User: The target is the DUF4911 domain-containing protein from Myxococcales.

Target sequence: MSRPGPTRERHHACIHPLTYKYFFRREQVGEIWALLGERYGELHAGGPFGIMEIRSERLILRATMGGNPITVIRTRHCTRADVEELHRLIGFVDDGADEA

Starting binder: NKMSKKEEERELKRIEIMLFDIIRNIIRANGDIRAIRILLRRVRRYYPHMRKLRRLLRRLRRAADRGDFDEILRIMREQ

Reply: All structures and binding outcomes here are computed estimates, and none has been tested experimentally.

User: In the binder's first helix, Asn25 hydrogen-bonds to target Lys21 and rests against Pro69. In its second, Ile38 touches target Met65. I claim that swapping Asn25 to Asp and Ile38 to Arg gives a better binder. Agree or disagree?

Reply: Agree, it is predicted to bind far better and becomes the parent sequence for further swaps. Asp25 forms a salt bridge with target Lys21 and keeps Pro69, while Arg38 still touches Met65. The new charge pair plausibly helps, but neither swap is tested alone.

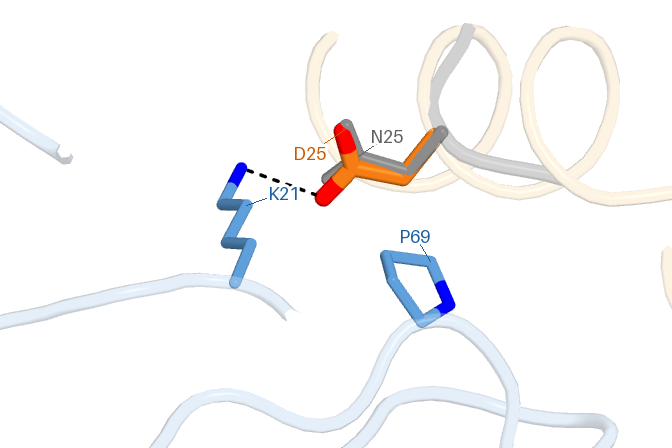
Asn25 to Asp beside target Lys21 and Pro69, with the old side chain gray, the new one orange and target residues blue. The close-ups each come from a single predicted structure, whose polar contacts are dashed; the text follows the consensus of the predictions, so the two can differ.

User: Binder Arg28 makes a salt bridge with target Glu9 and leans on Phe23, while binder Val43 touches target Phe49. Could Arg28 to Glu with Val43 to Ser weaken the interaction?

Reply: Yes, the prediction is far worse, so the parent stays. No reliable bound arrangement emerges. Facing an acid with another acid and losing a hydrophobic contact could both contribute.

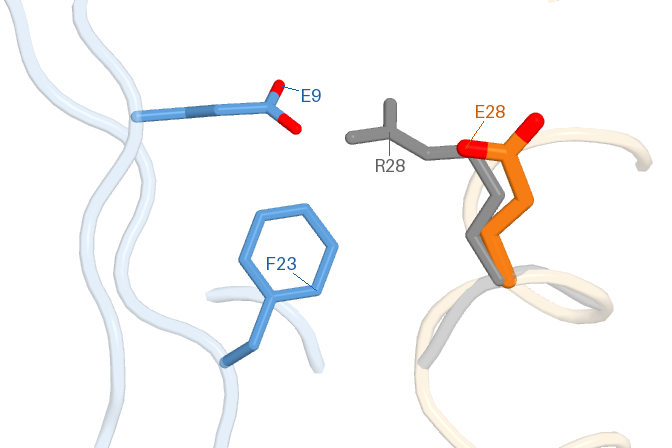
Arg28 to Glu near target Glu9 and Phe23, with the variant overlaid on the parent's pose.

User: Tyr46, in the binder's second helix, lies against target Gly47 and Pro48. Is Tyr46 to Phe something I'd regret ordering, binding-wise?

Reply: Probably; predicted binding gets worse, and the parent keeps Tyr. Phe lacks only the hydroxyl and touches the same residues, so the contacts don't explain the drop.

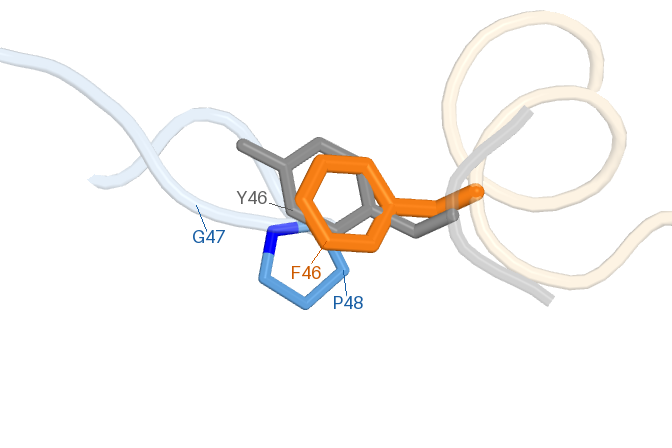
Tyr46 to Phe beside target Gly47 and Pro48.

User: Binder Arg42, on that same helix, hydrogen-bonds to the target's Gly47 backbone and contacts Pro48, Gly50 and Met65. My claim is that Arg42 to Asp beats the parent. Do you agree?

Reply: Disagree; it is expected to bind far worse and is dropped. The model finds no convincing placement. Asp probably lacks both the reach and the hydrogen-bond donors that Arg offers this target loop.

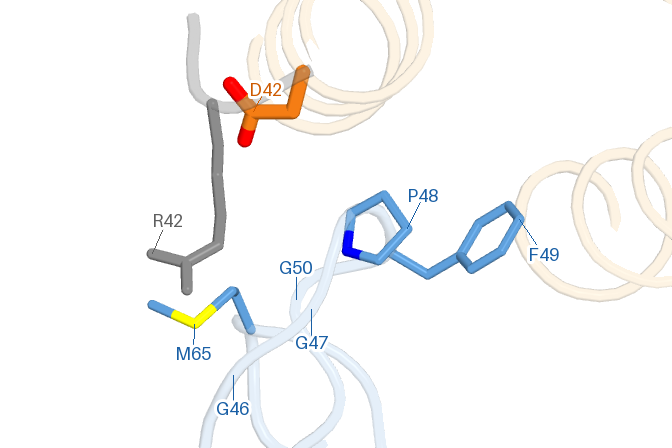
Arg42 to Asp near the target's Gly46 to Gly50 stretch and Met65.

User: Binder Arg38 sits against target Met65, and binder Tyr46 against target Gly47 and Pro48. Could Arg38 to Met plus Tyr46 to Leu loosen the complex?

Reply: Yes, the predicted loss is large, so neither is kept. The binding geometry becomes uncertain. A flat ring may suit the target's glycine and proline better than branched Leu does, though losing Arg38 could matter too.

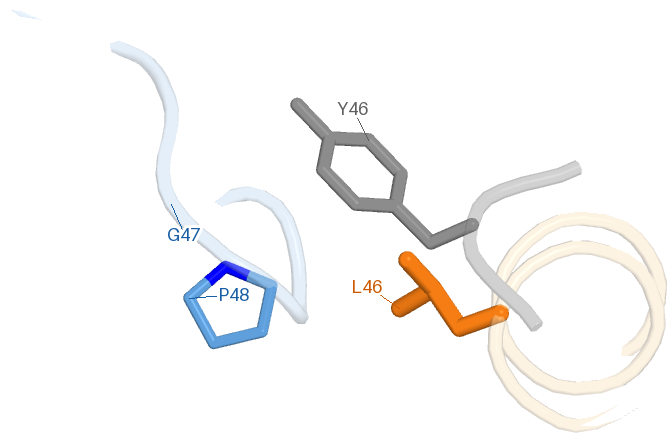
Tyr46 to Leu beside target Gly47 and Pro48.

User: Binder Ile26 grazes target Thr64, Met65 and Asn68. Asn30, in the loop after the binder's first helix, touches target Arg26 and makes a backbone hydrogen bond with it. Would I regret Ile26 to Phe with Asn30 to Gln?

Reply: Probably; modelled binding is far worse, and the parent stands. There is no trustworthy complex to inspect. Both side chains grow, so crowding is one possible cause.

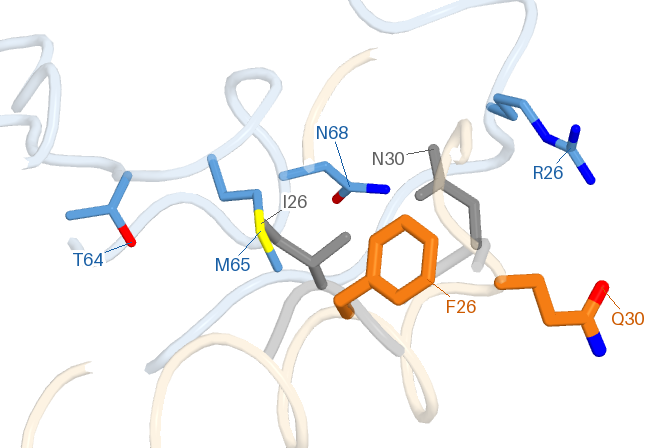
Ile26 to Phe and Asn30 to Gln near target Arg26, Thr64, Met65 and Asn68.

User: Take binder Ile26 again, lightly touching the target's Thr64 region, and binder Arg28, paired with target Glu9. I claim Ile26 to Trp with Arg28 to Glu binds better. Agree or disagree?

Reply: Disagree; it is predicted to be far worse and is set aside. Trp26 only brushes target Gly66 and Asn68. Glu28 keeps target Phe23 but sits close to Glu9, where repulsion is likely. The binder also loses contacts at Ala29, Asn30 and Arg38.

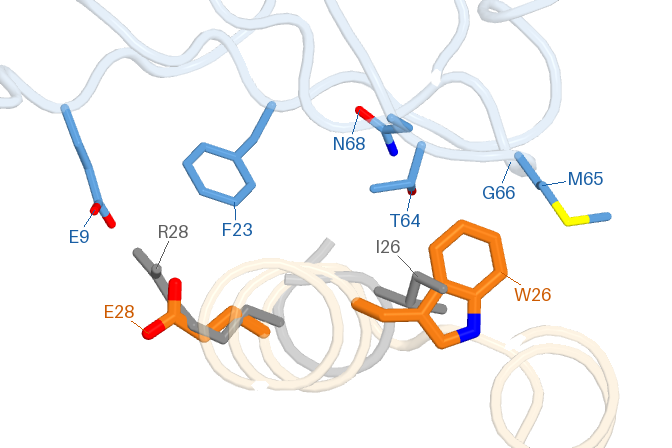
Arg28 to Glu and Ile26 to Trp near target Glu9, Phe23, Gly66 and Asn68.

User: Could Arg28 to Asn alone weaken things, at the binder position touching target Glu9 and Phe23?

Reply: Yes, likely by a lot, so Arg stays. Asn28 has no salt bridge and hardly reaches target Phe23, and binder Asn30 loses target Arg26. Since even a neutral replacement costs so much, Arg's charge and length both seem useful.

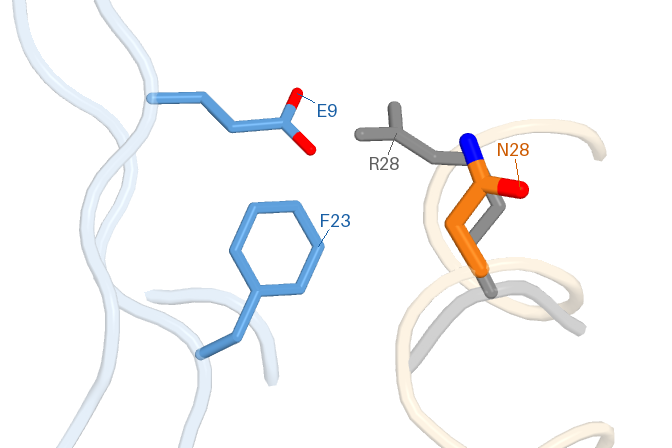
Arg28 to Asn near target Glu9 and Phe23.

User: Binder Asp25 pairs with target Lys21 and touches Pro69. Binder Ala29, at the end of the first helix, meets target Phe23 and Asn68. Is Asp25 to Asn with Ala29 to Pro an order I'd regret?

Reply: Probably; computed binding is far worse, and both are discarded. Asn25 keeps only target Pro69, and Pro29 only Phe23. The lost salt bridge may hurt, and proline may distort the helix end, which would fit binder Asn30 losing its backbone hydrogen bond.

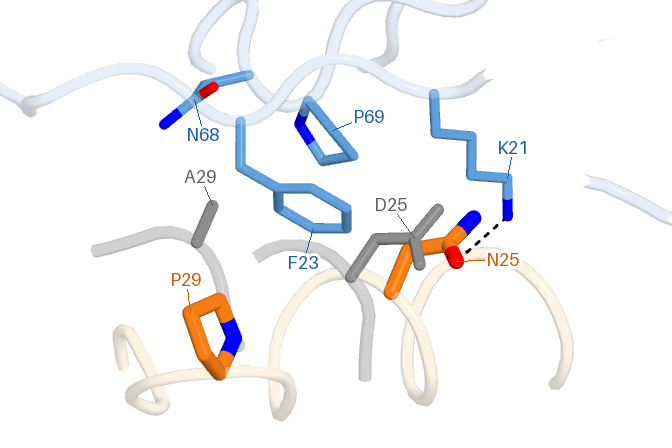
Asp25 to Asn and Ala29 to Pro near target Lys21, Phe23, Asn68 and Pro69.

User: Binder Ala29 still touches target Phe23 and Asn68. I claim the Ala29 to Met variant is the better binder. Do you agree?

Reply: Agree, it is predicted to bind better and becomes the parent. Met29 keeps both contacts and adds target Pro69, probably because its flexible hydrophobic chain reaches farther. Other shifts may contribute: binder Asp21 gains a hydrogen bond to target His11 and a salt bridge with Lys21, and binder Met18 reaches target Arg62. However, binder Ile22 loses target Thr64, and binder Asn30 loses target Arg26.

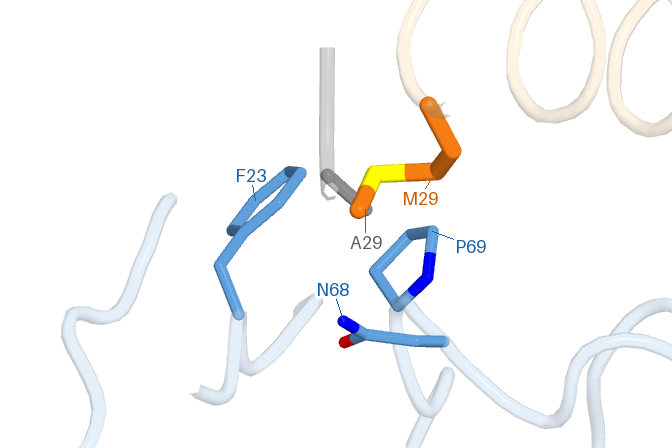
Ala29 to Met beside target Phe23, Asn68 and Pro69.

User: Binder Met18 and Leu39 touch target Phe49, with Met18 also on Arg62. Binder Asp21 and Asp25 pair with target Lys21, and Asp21 also bonds to His11. Could Met18 to Ala, Asp21 to His, Asp25 to Glu and Leu39 to Phe weaken binding?

Reply: Yes, the model expects a large loss, so the parent is unchanged. It gives no dependable pose. The swaps may disturb both the charge pairing and the packing around target Phe49, but their effects can't be separated.

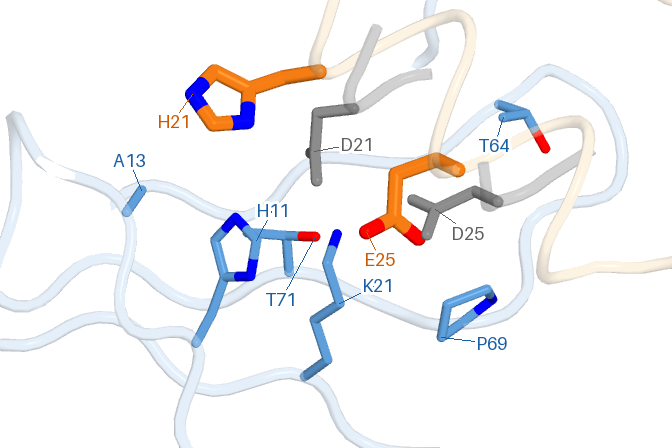
Asp21 to His and Asp25 to Glu near target His11, Lys21 and Pro69, overlaid on the parent's pose.

User: Binder Ile17 skims target Cys14 and Ile15, and binder Phe69, in the fourth helix, has no steady target contact. Binder Asp25 pairs with target Lys21, and binder Met29 touches target Phe23, Asn68 and Pro69. Would I regret Ile17 to Glu, Asp25 to Asn, Met29 to Ala and Phe69 to Leu?

Reply: Probably; predicted binding falls sharply, and none is kept. Where the binder sits becomes unclear. Removing Asp25's charge is again a suspect, though this combination can't establish that.

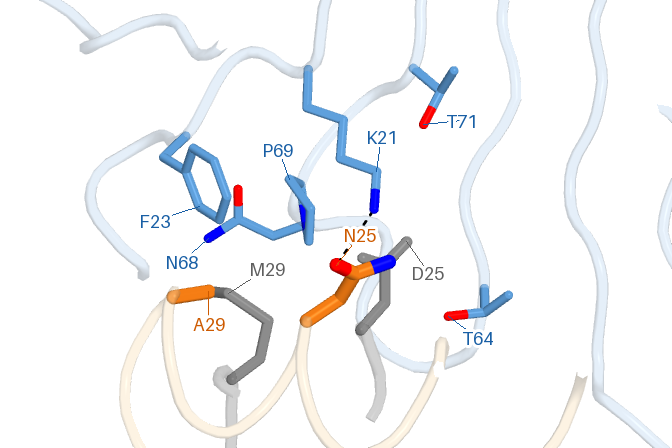
Asp25 to Asn and Met29 to Ala near target Lys21, Phe23, Asn68 and Pro69.

User: Ala35, in the binder's second helix, now has no consistent target contact, while Tyr46 rests on target Gly47 and Pro48. I claim Ala35 to Leu with Tyr46 to Phe improves on the parent. Agree or disagree?

Reply: Disagree; the prediction is far worse, so the parent remains. Leu35 just grazes target Met65 and Gly66, and Phe46 keeps Tyr's partners. Elsewhere the binder gains target Thr64, Arg26 and Met65 but loses Arg62, His11 and Ile51. These trades don't clearly explain so large a drop.

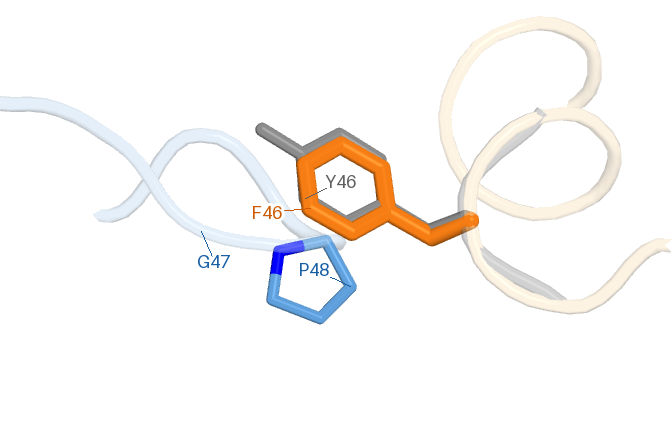
Tyr46 to Phe beside target Gly47 and Pro48, with the parent overlaid on the variant's pose.

User: Binder Ile17 brushes target Cys14 and Ile15, and binder Asp21 engages target His11 and Lys21. The binder's Val43 meets target Phe49, and its Tyr46 meets Gly47 and Pro48. Could Ile17 to Val, Asp21 to Asn, Val43 to Gln and Tyr46 to Phe weaken the interaction?

Reply: Yes, it is expected to weaken greatly, so the variant is dropped. No credible docking emerges. Neutralizing Asp21 and putting polar Gln beside target Phe49 are both plausible costs.

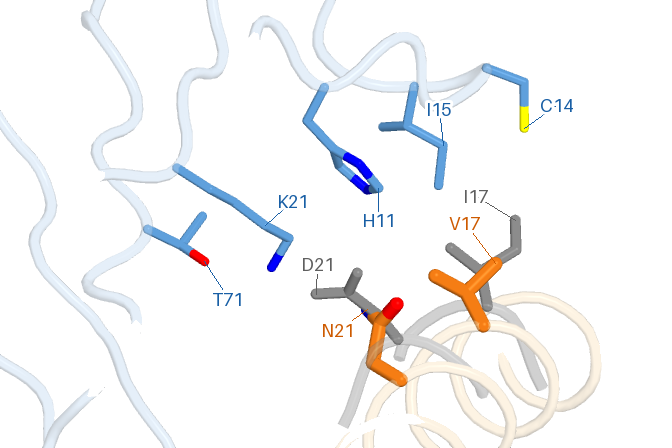
Asp21 to Asn and Ile17 to Val near target His11, Cys14, Ile15 and Lys21, overlaid on the parent's pose.

User: Along the binder's first helix, Met18 touches target Phe49 and Arg62, Ile26 grazes Thr64, Arg28 meets Glu9 and Phe23, and Met29 meets Phe23, Asn68 and Pro69. Would I regret Met18 to Leu, Ile26 to Gln, Arg28 to Lys and Met29 to Phe?

Reply: Probably; modelled binding is far worse, and the parent carries on. Lys preserves the positive charge, but with so many swaps and no reliable structure, the cause is unresolved.

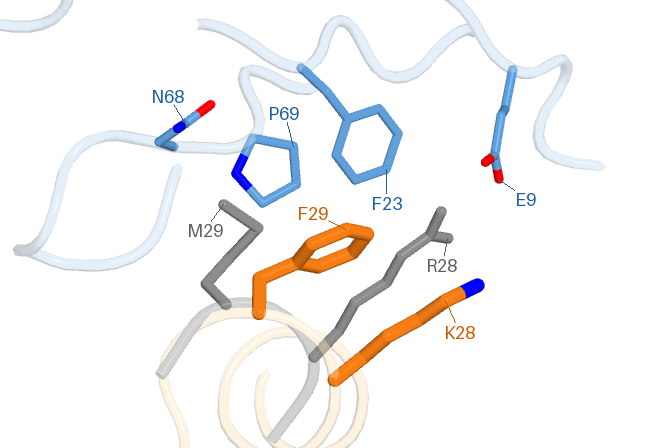
Met29 to Phe and Arg28 to Lys near target Glu9, Phe23, Asn68 and Pro69, overlaid on the parent's pose.

User: Binder Ile22, in the first helix, presses against target Phe49 and Ile51, and binder Tyr46 against target Gly47 and Pro48. I claim Ile22 to Thr with Tyr46 to Phe binds better. Do you agree?

Reply: Disagree; it is computed to bind far worse and isn't kept. Thr22 only skims target Phe49, Thr64 and Met65, and Phe46 retains just Pro48. Target Phe49 also trades binder Ile15 for Leu19. Smaller, polar Thr probably fills this hydrophobic spot poorly, though Phe46 may share the blame.

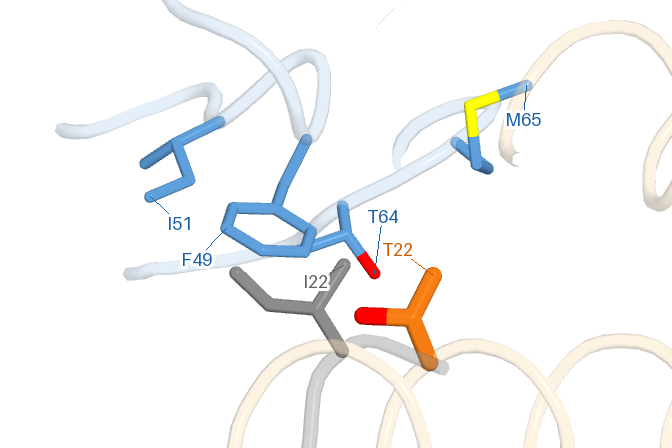
Ile22 to Thr near target Phe49, Ile51, Thr64 and Met65.

User: Binder Arg42 now lies along the target from Gly46 to Gly50, hydrogen-bonding to the Gly47 backbone. Could Arg42 to Lys weaken the interaction?

Reply: Yes, the predicted loss is large, so Arg stays. Lys42 touches only target Pro48 and lacks the hydrogen bond. With Asp also faring badly, this site seems to need Arg's broad, flat guanidinium group, beyond a simple positive charge.

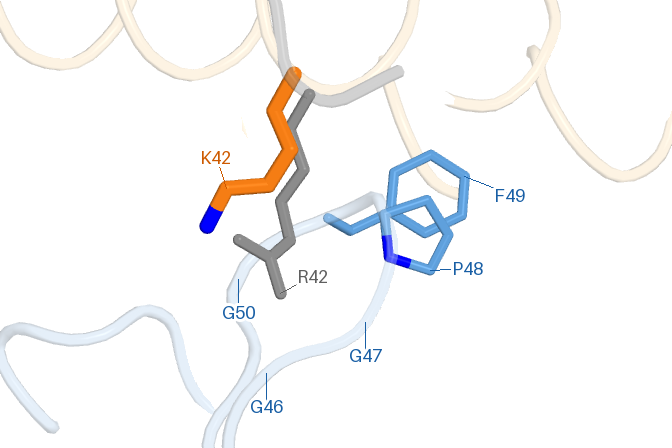
Arg42 to Lys beside the target's Gly46 to Gly50 stretch.

User: Binder Met18 touches target Phe49 and Arg62, and binder Met29 touches target Phe23, Asn68 and Pro69. The binder's Ala35 has no steady partner, and its Tyr46 lies on target Gly47 and Pro48. Would I regret Met18 to Val, Met29 to Ala, Ala35 to Leu and Tyr46 to Phe?

Reply: No, predicted binding improves, and all four carry forward. Val18 keeps target Phe49, Ala29 keeps Asn68, Leu35 settles against Gly66, and Phe46 holds Gly47 and Pro48. Binder Arg38 and Arg42 regain target Met65, while binder Ile22 trades target Ile51 for Thr64. Leu35 and Phe46 fare far worse without the other swaps, so shrinking one or both methionines may let the binder seat differently.

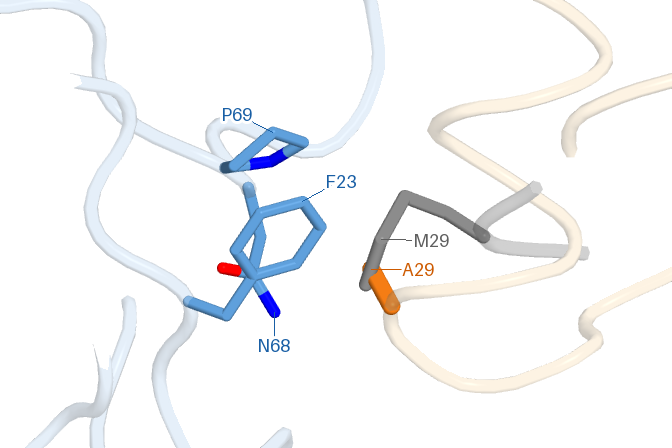
Met29 to Ala near target Phe23, Asn68 and Pro69.

User: Which design is best overall, and what does this target want?

Reply: That last variant is best, with a confidently modelled interface and far better predicted binding than the start.

Final binder: NKMSKKEEERELKRIEIVLFDIIRDIIRANGDIRLIRRLLRRVRRFYPHMRKLRRLLRRLRRAADRGDFDEILRIMREQ

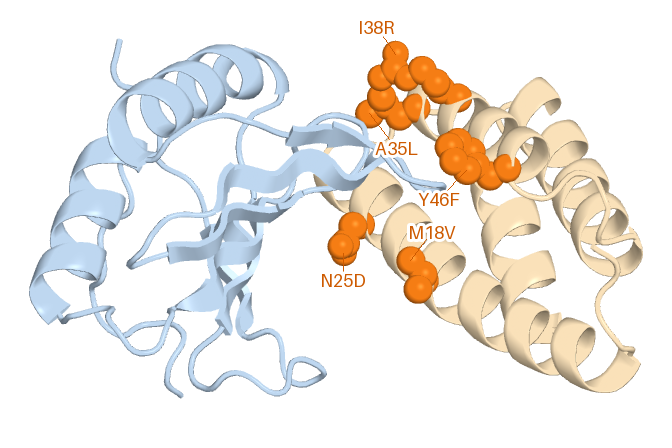
The whole final complex, with the target pale blue, the binder pale orange and side chains that differ from the start as orange spheres.

The predictions favor hydrophobic side chains around target Phe49, supplied by binder Ile15, Val18, Ile22, Leu39 and Val43. They also favor complementary charges, with binder Asp25 facing target Lys21 and binder Arg28 facing target Glu9. Arginine specifically is preferred at binder position 42, against the target's Gly47 backbone.

Beside target Pro48, an aromatic ring at binder position 46 is favored, though the choice of Tyr or Phe depends on the other swaps. So does Ala or Met at binder position 29. Binder Leu35 and Arg38 cover target Gly66 and Met65, but neither is tested alone.

The predictions argue most directly against replacing binder Arg28 or Arg42. From combined swaps, they also caution against neutralizing binder Asp25, or giving the binder polar residues at 22 or 43, bulky rings at 26, or proline at 29.